# Nanobody substitutions against a putative pre-16S rRNA nuclease

Target, a putative pre-16S rRNA nuclease from Clostridia: MRILGLDIGDKRIGLAVSDELGMTAQGSGTLERTNELQLDLQKLIAIIQEKGITKLVVGLPKNMNGTLGMQAQKVQDFVACLTEQCPVEVVYWDERLTTVAAHRALLEGDTSRRKRKKVVDQIAAVMILQAYLDSIK

Starting nanobody, numbered sequentially along the chain: QVQLQESGGGLVQAGGSLRLSCAASGYIDSNYLMGWYRQAPGKEREFVAAINWRGSPSYADSVKGRFTISRDNAKNTVYLQMNSLKPEDTAVYYCAAINIFTNDEKYWGQGTQVTVSS

Backbone model:
Amino acid sequence: MRILGLDIGDKRIGLAVSDELGMTAQGSGTLERTNELQLDLQKLIAIIQEKGITKLVVGLPKNMNGTLGMQAQKVQDFVACLTEQCPVEVVYWDERLTTVAAHRALLEGDTSRRKRKKVVDQIAAVMILQAYLDSIK
Amino acid sequence: QVQLQESGGGLVQAGGSLRLSCAASGYIDSNYLMGWYRQAPGKEREFVAAINWRGSPSYADSVKGRFTISRDNAKNTVYLQMNSLKPEDTAVYYCAAINIFTNDEKYWGQGTQVTVSS
């Protein structure tokens, strides 16, 4: 049984995968999004199927006042399309649990290269997934 | 190294059908999507369809319901069945192997011409 952590953005999706015991999250790369939603979804479906993923933990970027903004809606819409084609359990993780949002802001402020942005997205996915795993221990 | 060879292109009347094949040589595993792109003169290459190792297909909206992608892993071959062809489907069709994890790793075939007469 493995759990996949997702940090879904407009240009990139950060990936993290749990160990088989569900104790630790490890970075699993970053998908560069395309202008073709169906290709983006197929890449994720391939990962879900090949890694034996049984649950998704998806970061949900709420506004600081707790409301669902445009980014959170985009994330939910993307996941809805994904689960229509690939039934899998989904848990949303509130990114306002400060560590993820603050860490991303600091890293993005210090990095200007595309390669560094992929690392930031992967780290965010690891933090989201690890926080979830810790919450259920 | 992966080499891809398309076949099955040609001239067909509107409403007709063609079946494209793409034979792969070299190592292809579950880390690759196989798919089809097309490029009409003066236009950018556009996505048509993709299929993963387990046979799960995806399609561009413009071809959904008319085109069917399938694969035979034993033959290392991917097929595109194109039905109800329209003149706007006229393009060079390229087979592609796309590494899911390595965004820079893509392999392309030489392309096969599909021409749909009105």
């Amino acid at each position: 049984m493995r759990i996949l952590g997702l940090d879904i953005g407009d240009k990139r999706i950060g990936l993290a995968v749990s160990d088989e015991l569900g104790m630790t999250a490890q970075g699993s790369g970053t998908l560069e999004r395309t202008n073709e939603l169906q290709l983006d979804l197929q890449k994720l479906i391939a990962i879900i199927q090949e890694k034996g993923i049984t649950k998704l933990v998806v970061g949900l970027p709420k506004n600081m006042n707790g409301t669902l903004g445009m980014q959170a809606q985009k994330v939910q819409d993307f996941v809805a399309c994904l689960t229509e084609q690939c039934p899998v359990e989904v848990v949303y993780w509130d990114e306002r649990l400060t560590t993820v949002a603050a860490h991303r802001a600091l890293l993005e402020g210090d990095t200007s290269r595309r390669k560094r942005k992929k690392v930031v997205d992967q780290i965010a996915a690891v933090m989201i997934l690890q926080a979830y795993l810790d919450s259920i221990k | 190294q992966v080499q891809l060879q398309e076949s099955g292109g040609g001239l067909v009347q509107a409403g007709g059908s063609l079946r494209l094949s793409c034979a792969a040589s070299g190592y292809i595993d579950s880390n690759y999507l196989m798919g089809w792109y097309r490029q009409a003169p003066g236009k950018e290459r556009e996505f048509v369809a993709a299929i993963n190792w387990r046979g799960s297909p995806s399609y561009a909206d413009s071809v959904k319901g008319r085109f069917t992608i399938s694969r035979d892993n034993a033959k290392n071959t991917v097929y595109l069945q194109m039905n109800s062809l329209k003149p706007e489907d006229t393009a060079v069709y390229y087979c592609a192997a796309i590494n899911i994890f390595t965004n820079d790793e893509k392999y392309w075939g030489q392309g096969t011409q599909v021409t749909v007469s009105s």

All structures and binding effects here are computed predictions, with no experimental measurements behind them.

## Round 1: I100V

Q: What does I100V do in the binder's CDR3?

A: Predicted binding is much weaker. Isoleucine rests against K43, A46 and I47 on a target helix, whereas the valine variant cannot be placed reliably. The missing methyl group may be needed to fill this largely nonpolar patch. The starting design stays.

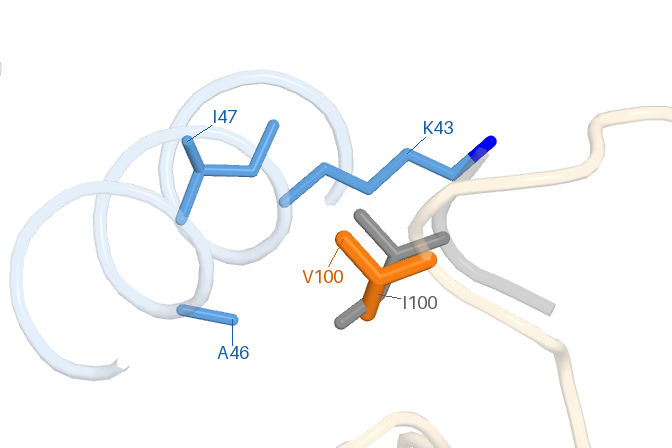
I100V beside target K43, A46 and I47, with the old side chain gray, the new one orange and target residues blue. These views use one predicted model apiece and draw its polar contacts as dashes; some don't hold up in repeat predictions, and the text doesn't count them.

## Round 2: T102N

Q: How does T102N, also in CDR3, fare?

A: It is computed to be favorable and becomes the current lead. Neither threonine nor asparagine touches the target consistently at this stage, so contacts leave the gain unexplained.

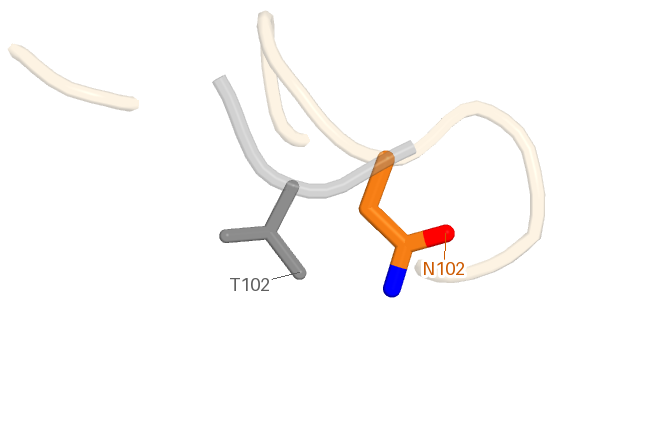
T102N, with no target residue near enough to draw.

## Round 3: N52T

Q: What follows from N52T in CDR2?

A: Predicted affinity is about unchanged, and the current lead stays. Asparagine hydrogen-bonds to target Q42 and Q49 and touches A46. The shorter threonine keeps Q49 and A46 but loses Q42. Binder S58 moves its hydrogen bond from target Q42 to Q38.

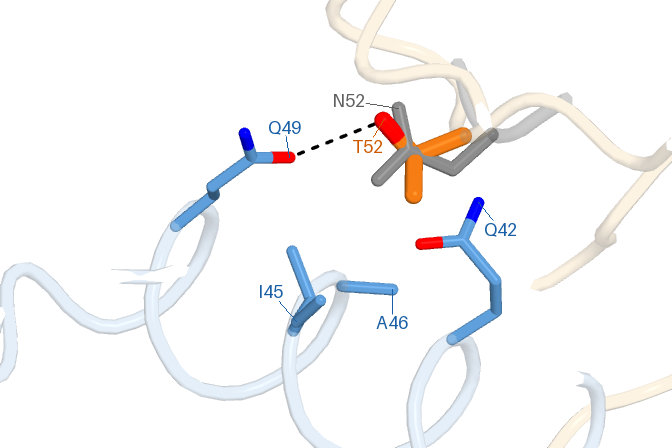
N52T with target Q42, I45, A46 and Q49.

## Round 4: P57A

Q: And P57A, further along CDR2?

A: This variant is a better predicted binder and is carried forward. Proline only grazes target Q42, and alanine grazes Q42 and Q85. Binder S56 gives up its bond to target Q49 and reaches Q42 through its side chain instead of its backbone. Removing the rigid ring may let the loop settle differently.

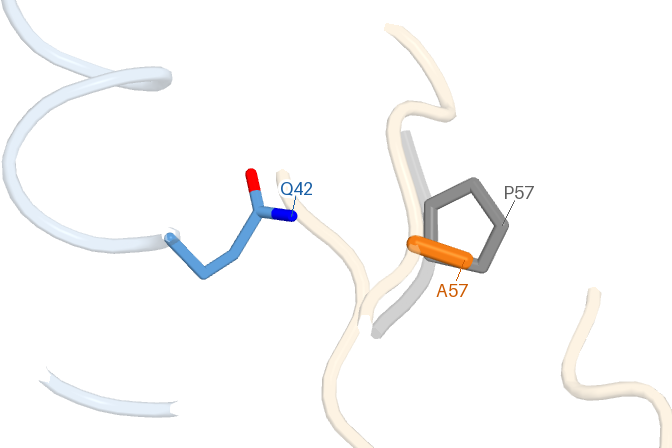
P57A next to target Q42.

## Round 5: N52T

Q: What does N52T do with A57 in place?

A: Predicted affinity falls sharply, so N52 stays. Threonine bonds to target Q49 and lies against Q42 and A46, without asparagine's hydrogen bond to Q42. Losing that bond was tolerated in round 3, so the altered loop may depend more on asparagine.

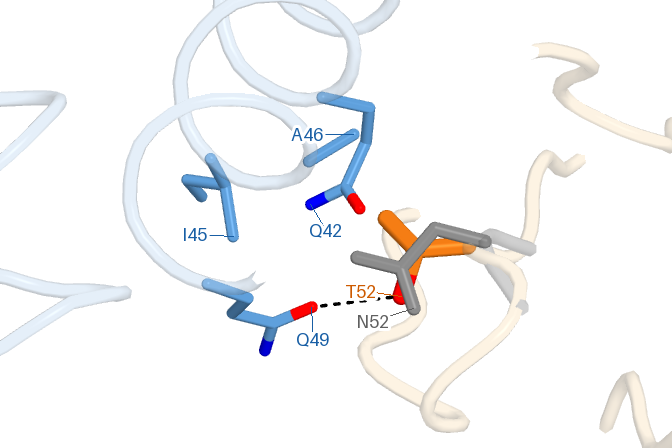
N52T among target Q42, I45, A46 and Q49.

## Round 6: R54Y

Q: What is the effect of R54Y in CDR2?

A: Predicted binding is much the same, and the substitution is not kept. Both side chains lie against target Q49 and E50, but a tyrosine hydrogen bond replaces arginine's salt bridge to E50. Binder N52 loses its bond to target Q42 while binder S58 gains one to Q38, perhaps an even trade.

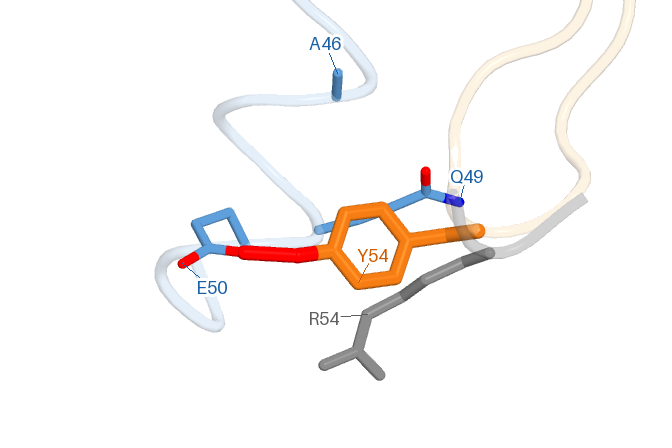
R54Y with target A46, Q49 and E50.

## Round 7: I100T

Q: How does the CDR3 substitution I100T compare?

A: The variant is less likely to bind, by the model, and is dropped. Threonine still meets target K43 and I47, but a small polar side chain probably covers them less well. Binder N52 also loses its bond to target Q42.

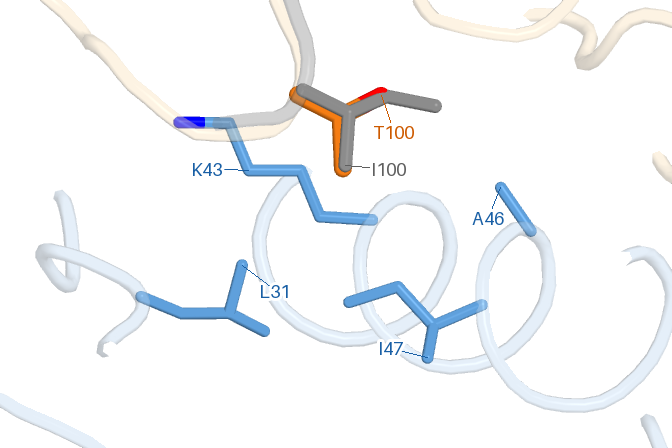
I100T near target L31, K43, A46 and I47.

## Round 8: L33E

Q: What happens with L33E in CDR1?

A: It is computed to be strongly unfavorable, so L33 stays. Leucine nestles against target Q42 and K43, while the glutamate variant has no dependable binding position. Despite the nearby lysine, burying a charge here probably costs more than it returns.

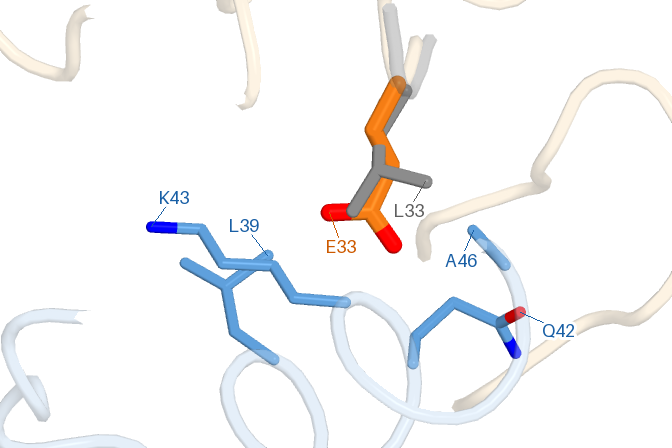
L33E laid onto the earlier design's pose, with target L39, Q42, K43 and A46.

## Round 9: I100G

Q: Where does I100G leave the design?

A: It is a far poorer predicted binder and is set aside. Isoleucine's contact with target K43 and I47 gives way to glancing contact with L31, E32 and K43, and binder R54 loses its salt bridge to target E50. Glycine likely leaves a gap and loosens CDR3.

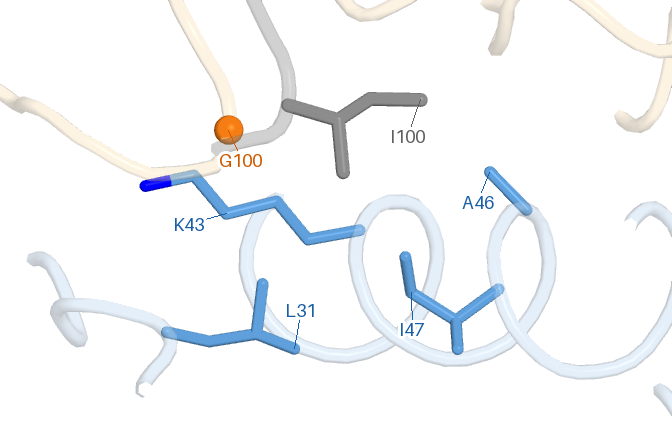
I100G with target L31, K43, A46 and I47.

## Round 10: S30A+F101L

Q: What comes of S30A+F101L, in CDR1 and CDR3?

A: Predicted affinity rises, and the pair joins the current lead. Alanine touches target E50 as serine did. Leucine keeps phenylalanine's contact with L31 on a target strand but no longer reaches I47. No new contact explains the gain, and neither substitution can be credited alone.

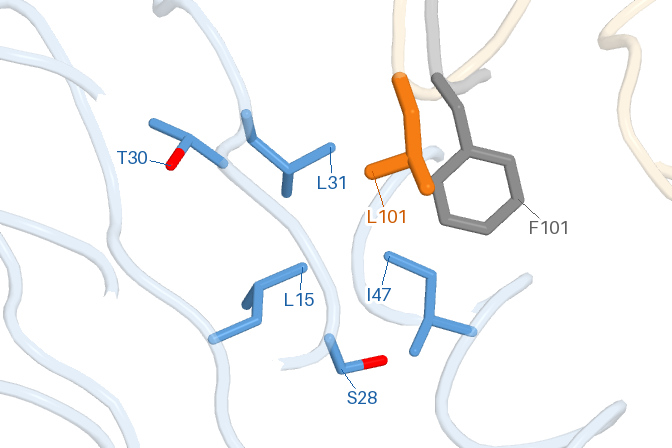
F101L with target L15, S28, T30, L31 and I47.

## Round 11: N52T+L101F

Q: How does N52T+L101F perform?

A: Predicted binding is far weaker, and neither is adopted. Phenylalanine regains target I47, but threonine lacks the hydrogen bond to Q42. Binder S58 also loses its bond to Q42, and binder D104 its salt bridge to target R114. Round 5 casts suspicion on N52T, though this pair cannot isolate it.

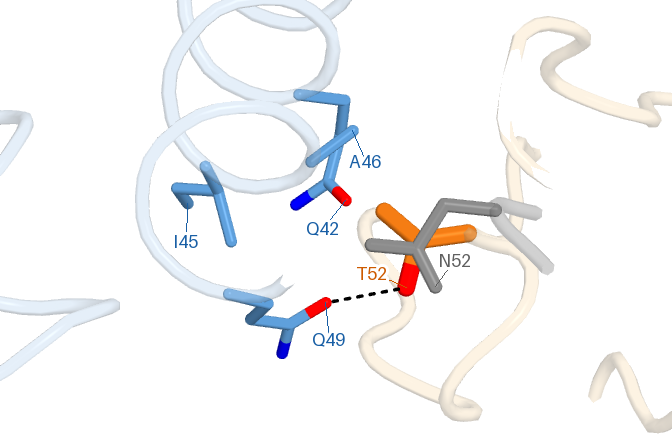
N52T beside target Q42, I45, A46 and Q49.

## Round 12: R54Y

Q: What does R54Y do alongside A30 and L101?

A: The model makes this variant less likely to bind, so R54 stays. Tyrosine adds contact with target Q49 and again replaces the E50 salt bridge with a hydrogen bond, while binder N52 loses its bond to target Q42. These changes resemble round 6 and do not clearly explain the different outcome.

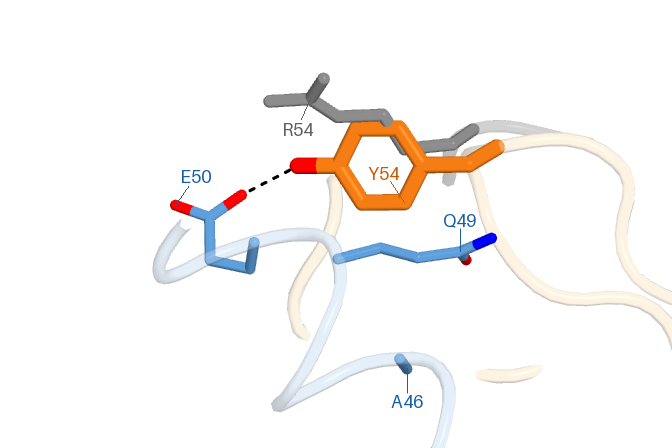
R54Y against target A46, Q49 and E50.

## Round 13: I100V

Q: How does I100V fare in the current lead?

A: Predicted affinity drops steeply, and I100 is retained. Valine still touches target K43 and I47, but binder F47 loses target L39 and binder D104 loses its salt bridge to R114. With valine, threonine and glycine all unfavorable, isoleucine's size and shape may help seat the wider interface.

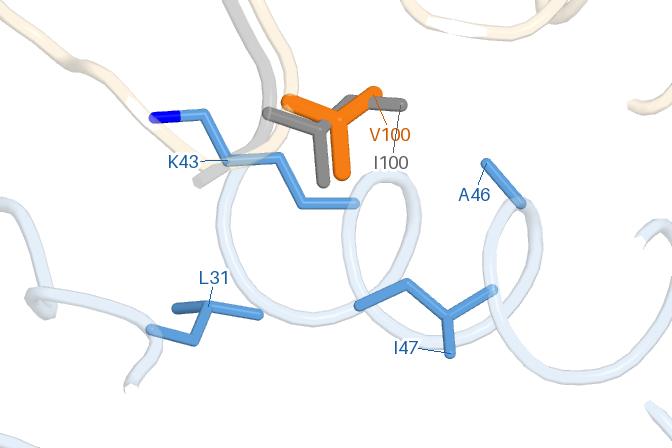
I100V with target L31, K43, A46 and I47.

## Round 14: A30S+R54Y

Q: What results from A30S+R54Y?

A: The pair is computed to be unfavorable and is discarded. Serine and tyrosine both hydrogen-bond to target E50, replacing alanine's contact and arginine's salt bridge. Binder N52 once more loses its bond to target Q42. R54Y alone gave a similar decline, so serine brings no evident rescue.

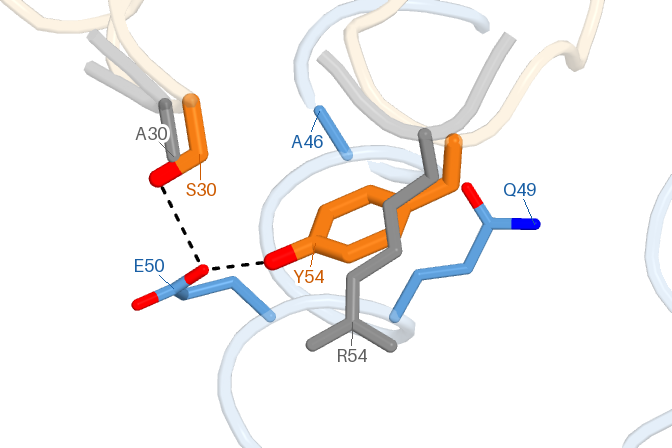
R54Y and A30S near target A46, Q49 and E50.

## Round 15: N52T

Q: What does N52T do by itself in the current lead?

A: It makes a much poorer predicted binder, so asparagine remains. Threonine keeps target Q49 and A46 but touches Q42 without bonding to it. This substitution alone could thus account for round 11, and every A57 design tested with it suffers, suggesting that this loop needs the longer amide.

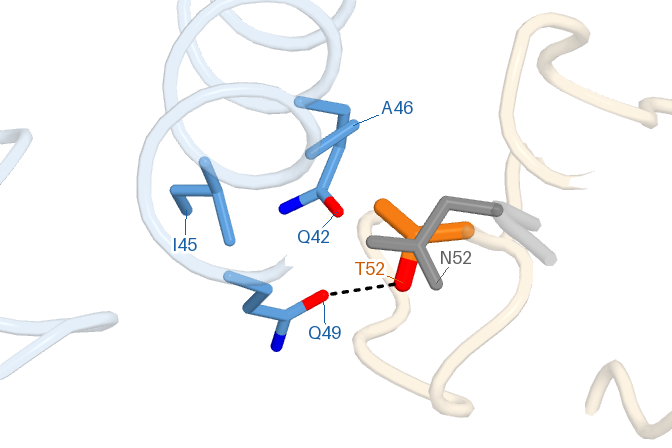
N52T and target Q42, I45, A46 and Q49.

## Round 16: L101F+K106N

Q: What is the outcome of L101F+K106N in CDR3?

A: Predicted binding is stronger, and both are kept. Phenylalanine trades target L31 for I47, and its backbone hydrogen-bonds to K118. Binder I100 picks up target L31 and binder I98 reaches L39, although binder R54 loses its E50 salt bridge. Neither residue at 106 has a lasting target contact. Fuller nonpolar coverage may help, but the two substitutions cannot be separated.

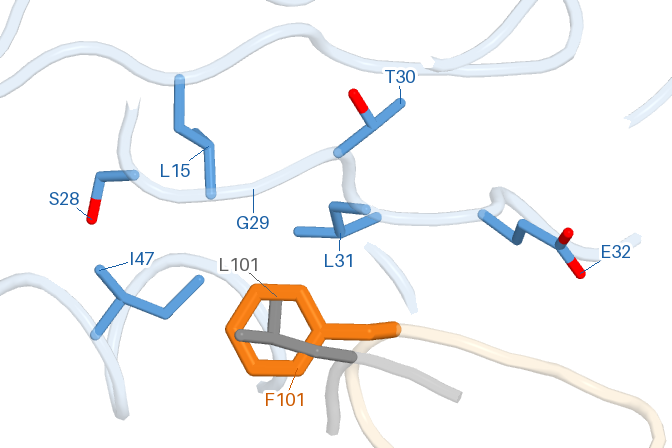
L101F with target L15, S28, G29, T30, L31, E32 and I47.

## What the target wants

The best design carries S30A+P57A+T102N+K106N. It has a confidently modelled interface and is a far better predicted binder than the start.

Final sequence: QVQLQESGGGLVQAGGSLRLSCAASGYIDANYLMGWYRQAPGKEREFVAAINWRGSASYADSVKGRFTISRDNAKNTVYLQMNSLKPEDTAVYYCAAINIFNNDENYWGQGTQVTVSS

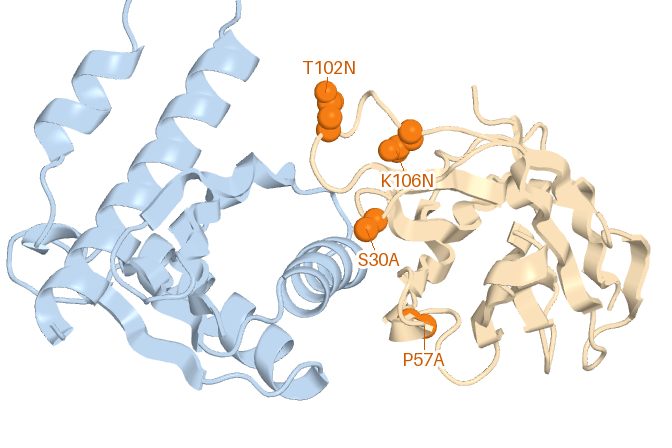
The final complex, with the target pale blue, the binder pale orange and side chains that differ from the start as orange spheres.

The predictions favor nonpolar cover along the target helix and neighboring strand. Binder I100 meets L31, K43 and I47, binder L33 lies against Q42 and K43, and binder F101 touches I47, though leucine also appears at 101 in an improved design. Binder F47 and I98, never varied, cover target L39.

They also favor polar partners for the helix's glutamines: binder N52 bonds to Q42 and Q49, and binder S56 and S58 to Q42, with alanine preferred over proline at 57. Binder W53 bonds to target E50 and binder R54 rests on Q49, so their earlier R54–E50 salt bridge appears dispensable. In CDR3, N102 and D104 engage target R114, while N103 bonds to target E32, R33 and K43.

By these predictions, the binder should avoid smaller side chains at 100, glutamate at 33 and threonine at 52 once A57 is present. Tyrosine at 54 is neutral at best. A substitution tolerated in one design can be costly in the next.